# Side-chain replacements in a minibinder against bacterial kynurenine formamidase

Target, bacterial kynurenine formamidase: MKIYDVSLPIKNDMLVWPGDQSVSIKQKTSVANDGVKLSMFSFSSHTGTHVDAPNHFVKNGIGVDKIPPEKLFGECVVLDLTKIDHQEILPSDLKSTEVKKGARILFKTGNYKYLRGSKFPDSYISLSLKAAEYLASKEVYLVGIDFLGIEKQKNPGHPVHKTLLKNGIVNVEGLELSNVPAGKYTILCMPLKVVDADGSPSRVFLIKD

Starting binder: MTDLEKSEEKFIKLARKALREFLEKKSPDNIQNMEYVVMGGKVFLEGNPERIKELEEIEEKFEKKLKQ

This is the structural model for those sequences.
Amino acid sequence: MKIYDVSLPIKNDMLVWPGDQSVSIKQKTSVANDGVKLSMFSFSSHTGTHVDAPNHFVKNGIGVDKIPPEKLFGECVVLDLTKIDHQEILPSDLKSTEVKKGARILFKTGNYKYLRGSKFPDSYISLSLKAAEYLASKEVYLVGIDFLGIEKQKNPGHPVHKTLLKNGIVNVEGLELSNVPAGKYTILCMPLKVVDADGSPSRVFLIKD
Amino acid sequence: MTDLEKSEEKFIKLARKALREFLEKKSPDNIQNMEYVVMGGKVFLEGNPERIKELEEIEEKFEKKLKQ
Repeated sequence: MKIYDVSLPIKNDMLVWPGDQSVSIKQKTSVANDGVKLSMFSFSSHTGTHVDAPNHFVKNGIGVDKIPPEKLFGECVVLDLTKIDHQEILPSDLKSTEVKKGARILFKTGNYKYLRGSKFPDSYISLSLKAAEYLASKEVYLVGIDFLGIEKQKNPGHPVHKTLLKNGIVNVEGLELSNVPAGKYTILCMPLKVVDADGSPSRVFLIKD
Repeated sequence: MTDLEKSEEKFIKLARKALREFLEKKSPDNIQNMEYVVMGGKVFLEGNPERIKELEEIEEKFEKKLKQ
């Protein structure tokens, strides 16, 4: 059995979405001086490896605490898209994989190089609206990508996020997939149970049996 | 069987496999796999008392052998 931790470490100076608050992790006490180590965290709900909840873009959408557990755990496929020669994932890029009701699909791209950097990139691999509509038409449970956003940065109205979230598709962003071979896995996606939150950091494991 | 019940059953099978591999060899990887499976199972199985009991039995065997 092989288990991949596909979660980004949350640390000071990590890459965040432009305009989001920088990550702040401040140690307040130490074992040596106080007998207990305690820290204060301050970062957005969309920091590092994280899950988007429907209320992120859908009025009256559920919070991250209400996402059905059956969408967060089960069979998934890591799809190798590292060799595509275009900026947006198209429906044609998904035809080689069985896309069906209850599927969970993780997009492995070349974006991992940007997650390791300190500068937000000018462009990255993203999901096209047509591909989002295709996935929604198939009633998939979860999609994930190896960048902090699944949709291109300047996309008026955020139609990709809205399409995914209004159709109840779990959106996982900031996955570390560079060392994960393409293929079949069991995903375990564990966002924080923050009441009515628009998203949360998540620990994510891929289990190869 | 519901999709959730199928997933819970598969999780327990994976946890038992991780335990067998750890009992056969106390490698750092096998210890880490057990830690991840126990942590994940406590979150995922919380709504199923029978499956939580199975996970607790798995954890108990892991902890006993880890001390040896």

All structures and binding outcomes described here were computed predictions, with no experimental measurements behind them.

## Design 1: L14I

L14I, in the binder's first helix, was predicted to strengthen binding. Leu14 had rested against target Met1, Thr186, Ile207 and Asp209, and Ile14 kept all of these but Asp209. The gain therefore came with no new partner, and the β-branched side chain may simply have fitted this largely nonpolar patch better. This variant became the working design.

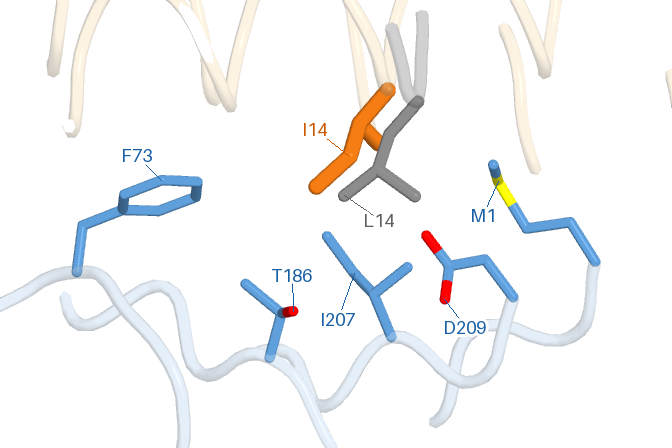
L14I beside target Met1, Phe73, Thr186, Ile207 and Asp209, with the old side chain in gray, the new one in orange and target residues in blue. Throughout, dashed lines are the polar contacts of just the one model drawn; the text follows the consensus of the predictions, so the two can differ.

## Design 2: E21D

In the case of E21D, predicted binding suffered. Glu21, in the binder's first helix, had lain against target Met1 and formed a hydrogen bond to its backbone. With Asp21, the binder could not be placed reliably on the target. Aspartate keeps the charge but is a methylene shorter, so it may have lacked the reach for that bond. Glu21 was retained.

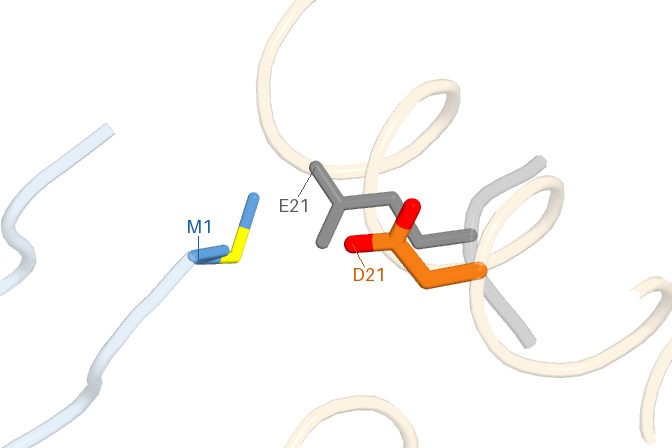
E21D shown with target Met1.

## Design 3: V37L

With V37L, modelled binding improved. Val37, in the binder's second helix, had only grazed Ile3 on a target strand, whereas Leu37 packed against it. The longer aliphatic side chain probably closed a gap between hydrophobic surfaces. The replacement joined L14I in the working design.

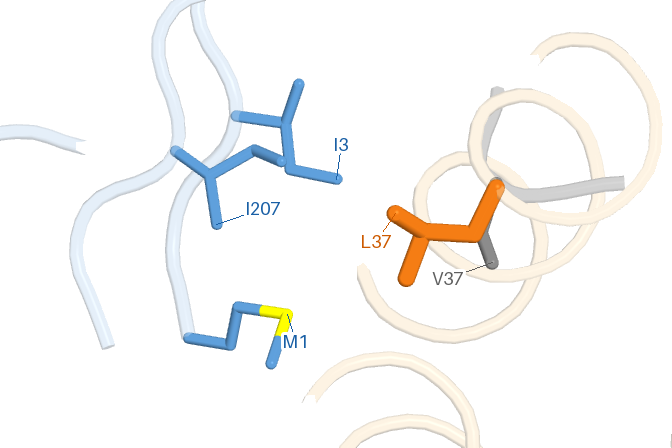
V37L shown with target Met1, Ile3 and Ile207.

## Design 4: F11W

F11W left the design a much weaker predicted binder. Phe11, in the binder's first helix, had sat against target Phe73, and the tryptophan variant gave no dependable model of the complex. Both side chains are aromatic, which suggested that the larger indole did not fit the space beside Phe73. The replacement was discarded.

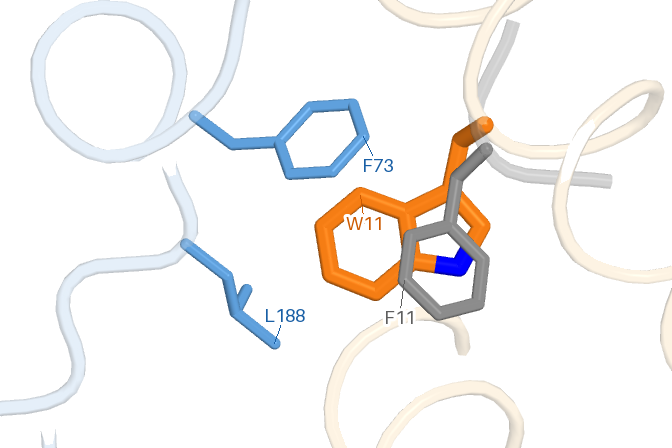
F11W shown with target Phe73 and Leu188.

## Design 5: Y36A

Y36A was predicted to weaken binding greatly. From the binder's second helix, Tyr36 had covered the target strand residues Ile3 and Phe205. After truncation to alanine, no well-defined binding mode emerged. A methyl group presumably could not replace the broad surface that the ring had laid over these hydrophobic residues. The working design kept Tyr36.

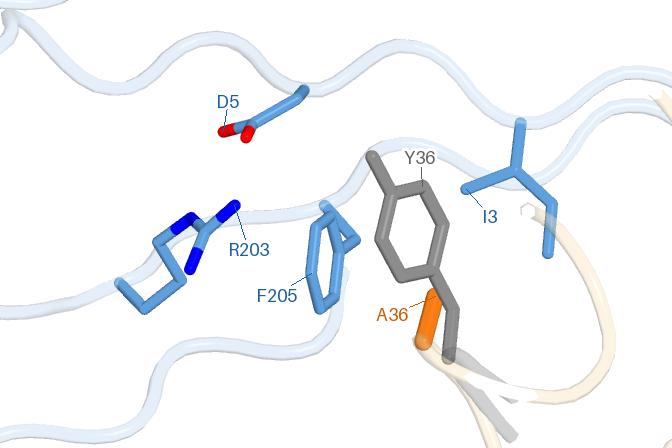
Y36A shown with target Ile3, Asp5, Arg203 and Phe205.

## Design 6: D29E

As for D29E, computed binding improved. Asp29, in the binder's second helix, had made no persistent contact with the target, while Glu29 brushed target Met1 and Lys2. The added length may have helped a polar group reach the start of the target chain, although such light contact offered only a partial explanation. D29E was carried forward with L14I/V37L.

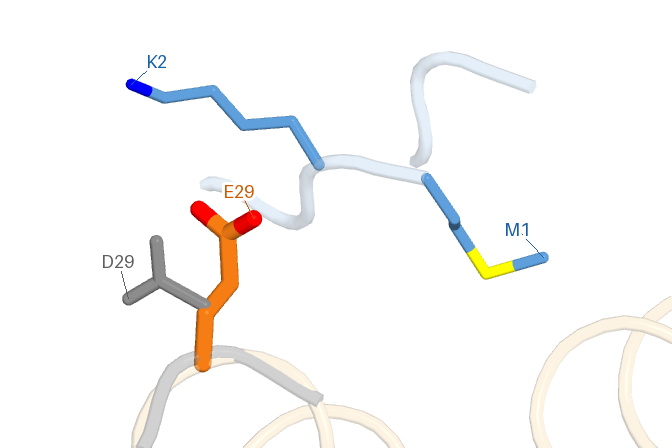
D29E shown with target Met1 and Lys2.

## Design 7: E21W

With E21W, predicted binding weakened sharply. Trp21 still lay against target Met1, but the hydrogen bond that Glu21 had made to its backbone was gone. Elsewhere, binder Asp3 lost its hydrogen bond to target Tyr141, and binder Ile14 came away from target Ile207. The bulky ring may thus have both removed a polar anchor and shifted the first helix. It was not adopted.

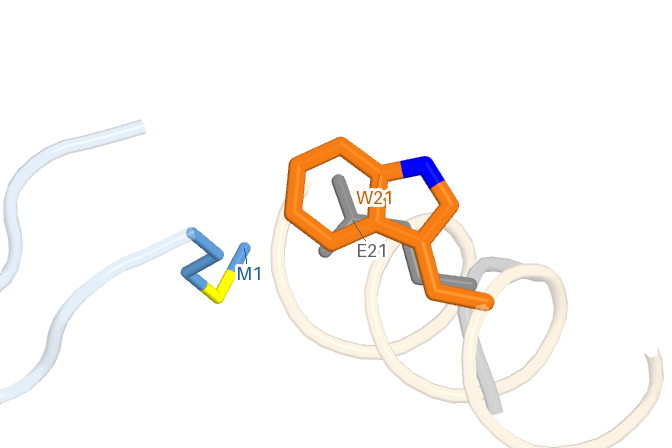
E21W shown with target Met1.

## Design 8: L37R

L37R made the design a far weaker binder in the predictions. Leu37 had packed against target Ile3, and with arginine in its place the binder's position became uncertain. A long, charged side chain was probably costly to bury against this hydrophobic surface, in keeping with the earlier gain from leucine over valine. Leu37 stayed in the working design.

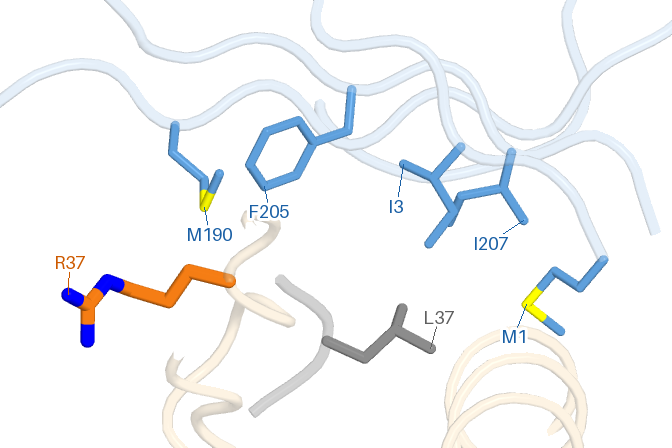
L37R laid onto the earlier design's pose, shown with target Met1, Ile3, Met190, Phe205 and Ile207.

## Design 9: L4F

L4F was computed to weaken binding substantially. Leu4, near the start of the binder's first helix, had contacted Glu70 in a target helix. Phe4 reached target Pro69 as well as Glu70, but the neighboring binder residue Asp3 lost its hydrogen bond to target Tyr141. Accommodating the rigid ring may have displaced this end of the binder. Leu4 was kept.

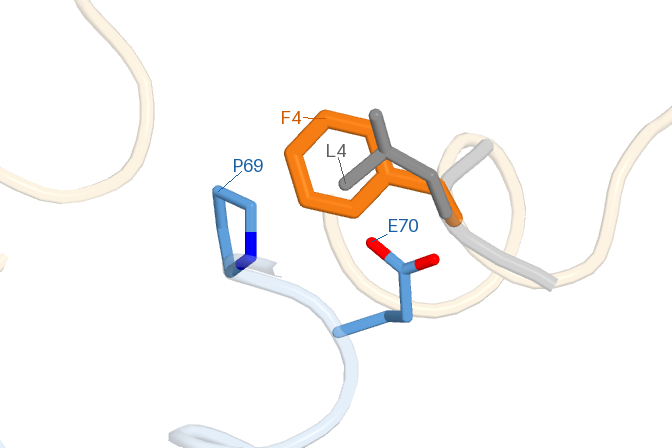
L4F shown with target Pro69 and Glu70.

## Design 10: E29F

In the case of E29F, modelled binding suffered severely. Glu29 had lightly touched target Met1 and Lys2, and the phenylalanine variant yielded no trustworthy arrangement of the two chains. The loss of such slight contacts did not explain so large an effect. A hydrophobic ring may have been poorly suited to this position near the charged Lys2. Glu29 was retained.

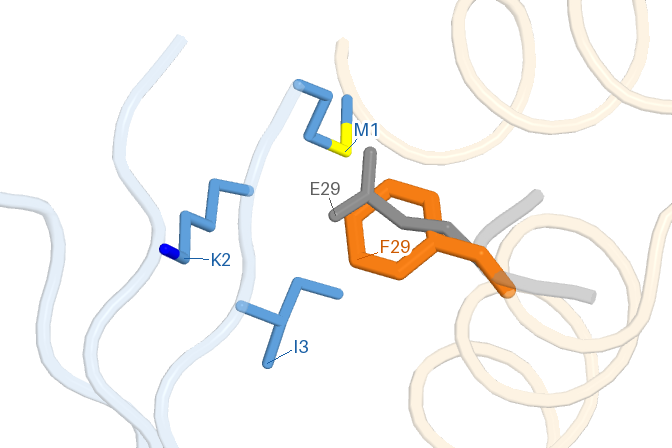
E29F shown with target Met1, Lys2 and Ile3.

## Design 11: Y36F

With Y36F, predicted binding fell steeply. The replacement preserved the ring that had covered target Ile3 and Phe205 and removed only the hydroxyl, yet the complex could no longer be modelled with confidence. The hydroxyl may have suited the polar surroundings of target Asp5 and Arg203, although no hydrogen bond to either was identified. Together with Y36A, this pointed to a need for the whole tyrosine, which was kept.

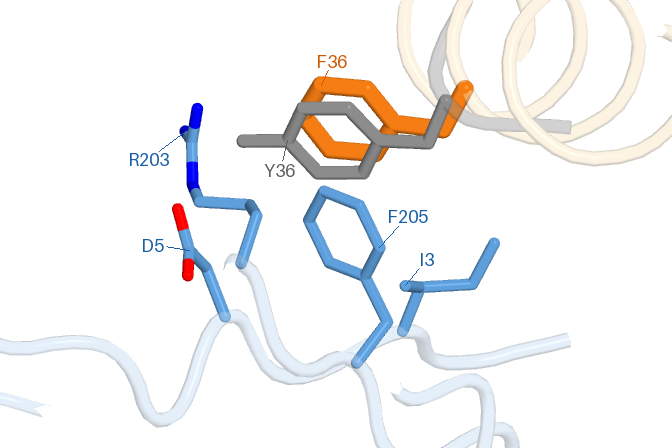
Y36F shown with target Ile3, Asp5, Arg203 and Phe205.

## Design 12: D3K

D3K left the design a stronger predicted binder. Asp3 and Lys3 each formed a hydrogen bond to Tyr141 in a target loop, so the contacts did not account for the difference. One possibility was that a positive charge was better suited than a negative one to the vicinity of target Glu70. The working design became D3K/L14I/D29E/V37L.

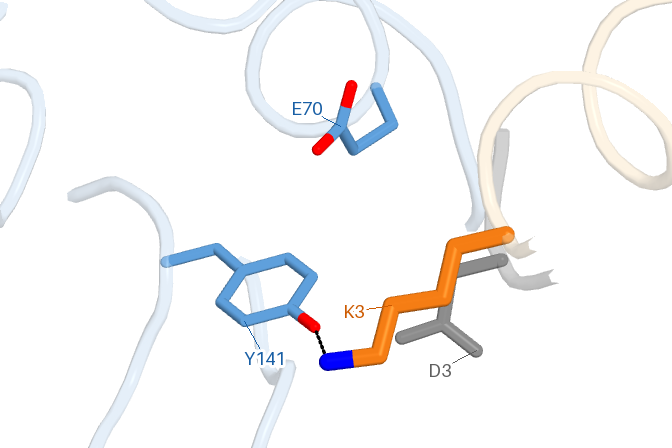
D3K shown with target Glu70 and Tyr141.

## Design 13: F44W

F44W was predicted to weaken binding greatly. Phe44, in the binder's second helix, had nestled among target Pro69, Phe73 and Leu188. Trp44 kept these partners and added target Leu72, Cys189 and Met190. In the first helix, binder Ser7 gained contact with target Phe73, while binder Lys10 and Lys17 lost their packing against target Phe73 and Asp209, respectively. The indole apparently touched more of the target at the expense of the surrounding fit. The replacement was rejected.

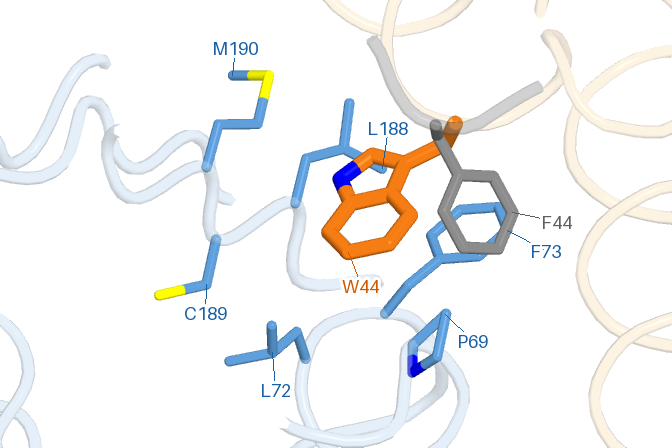
F44W shown with target Pro69, Leu72, Phe73, Leu188, Cys189 and Met190.

## Design 14: E21F

As for E21F, computed binding suffered. Phe21 exchanged the glutamate's hydrogen bond to the backbone of target Met1 for packing against that residue, and binder Ile14 lost contact with target Thr186. Alongside the aspartate and tryptophan variants, this suggested that the position needed both a hydrogen-bond acceptor and the length to deliver it. Glu21 remained in place.

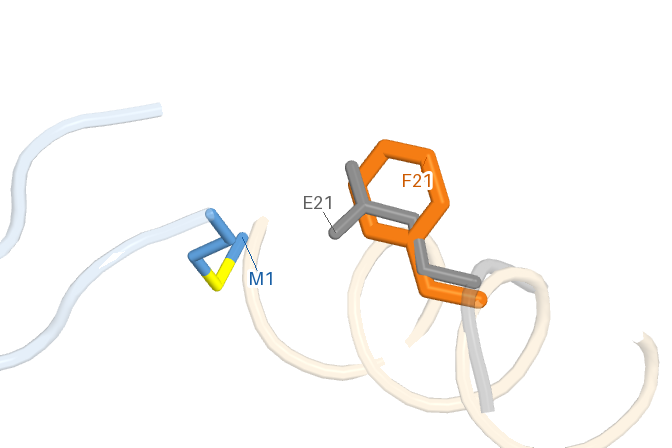
E21F shown with target Met1.

## Design 15: E29R

With E29R, predicted binding held roughly steady. In the working design as it then stood, Glu29 formed a salt bridge with target Lys2. Arg29 instead packed against Lys2, bringing like charges close together. This tolerance of charge reversal implied that the salt bridge was dispensable. Because aspartate and phenylalanine had both fared worse than glutamate, a long, flexible, polar side chain seemed to matter more than its sign. The working design kept Glu29.

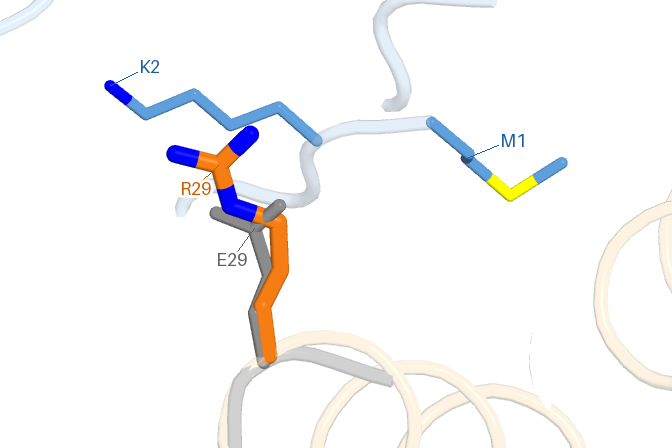
E29R shown with target Met1 and Lys2.

## Design 16: G40L

G40L made the design a much weaker binder in the predictions. Gly40, in the binder's second helix, had only skimmed the target strand residues Leu188 and Met190, and the leucine variant found no reliable placement. Unlike at binder position 37, light contact here probably reflected a helix lying too close to the target to admit a large side chain. Gly40 was retained.

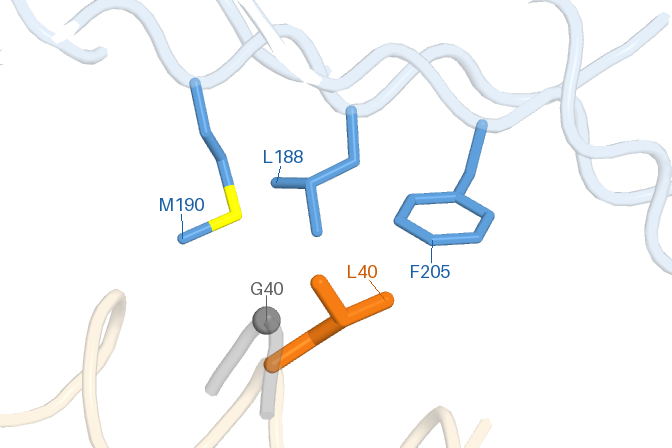
G40L shown with target Leu188, Met190 and Phe205.

## Combined replacements: D3K/L14I/D29E/V37L

The best design overall was design 12, carrying D3K/L14I/D29E/V37L. It was predicted to bind far better than the starting binder, and its interface was modelled with confidence.

Final sequence: MTKLEKSEEKFIKIARKALREFLEKKSPENIQNMEYLVMGGKVFLEGNPERIKELEEIEEKFEKKLKQ

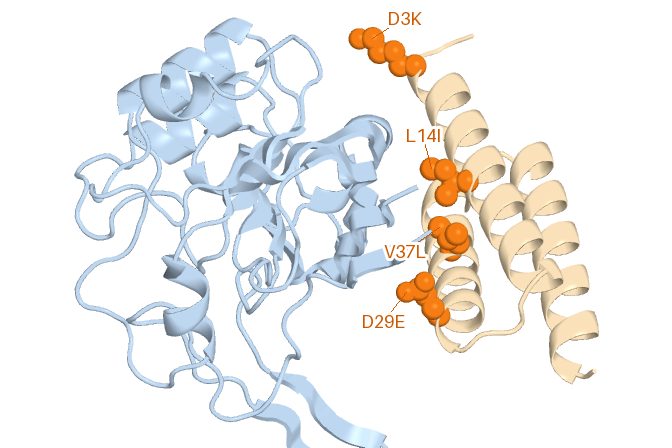
The whole final complex, with the target in pale blue, the binder in pale orange and the side chains that differ from the start as orange spheres.

## What the predictions favored against this target

The predictions favored closely sized hydrophobic and aromatic side chains, presented by two helices to a surface made largely of strands. Binder Phe11 and Phe44 met target Phe73, with Phe44 also covering target Pro69 and Leu188. Binder Tyr36 lay over target Ile3, Asp5 and Phe205, and appeared to need its hydroxyl. Leucine was preferred at binder position 37, against target Ile3, and isoleucine at position 14, against target Met1 and Thr186. Binder Met39 and Val43 contacted target Phe205 and Met190, respectively, but were not varied.

Around this core, the favored binder residues were long and polar: glutamate at position 21 to reach the backbone of target Met1, lysine at position 3 beside target Tyr141, and glutamate or arginine at position 29 beside target Lys2. Salt bridges from binder Lys10, Lys17 and Glu46 to target Glu75, Asp209 and Lys193, respectively, were also present, although their importance went untested.

The predictions disfavored larger rings at binder positions 4, 11 and 44, leucine in place of Gly40, arginine at position 37, aromatic residues at positions 21 and 29, and shortening of Glu21 or Tyr36. Added bulk seemed to help only where there was a gap to fill, and touching more of the target did not by itself improve predicted binding.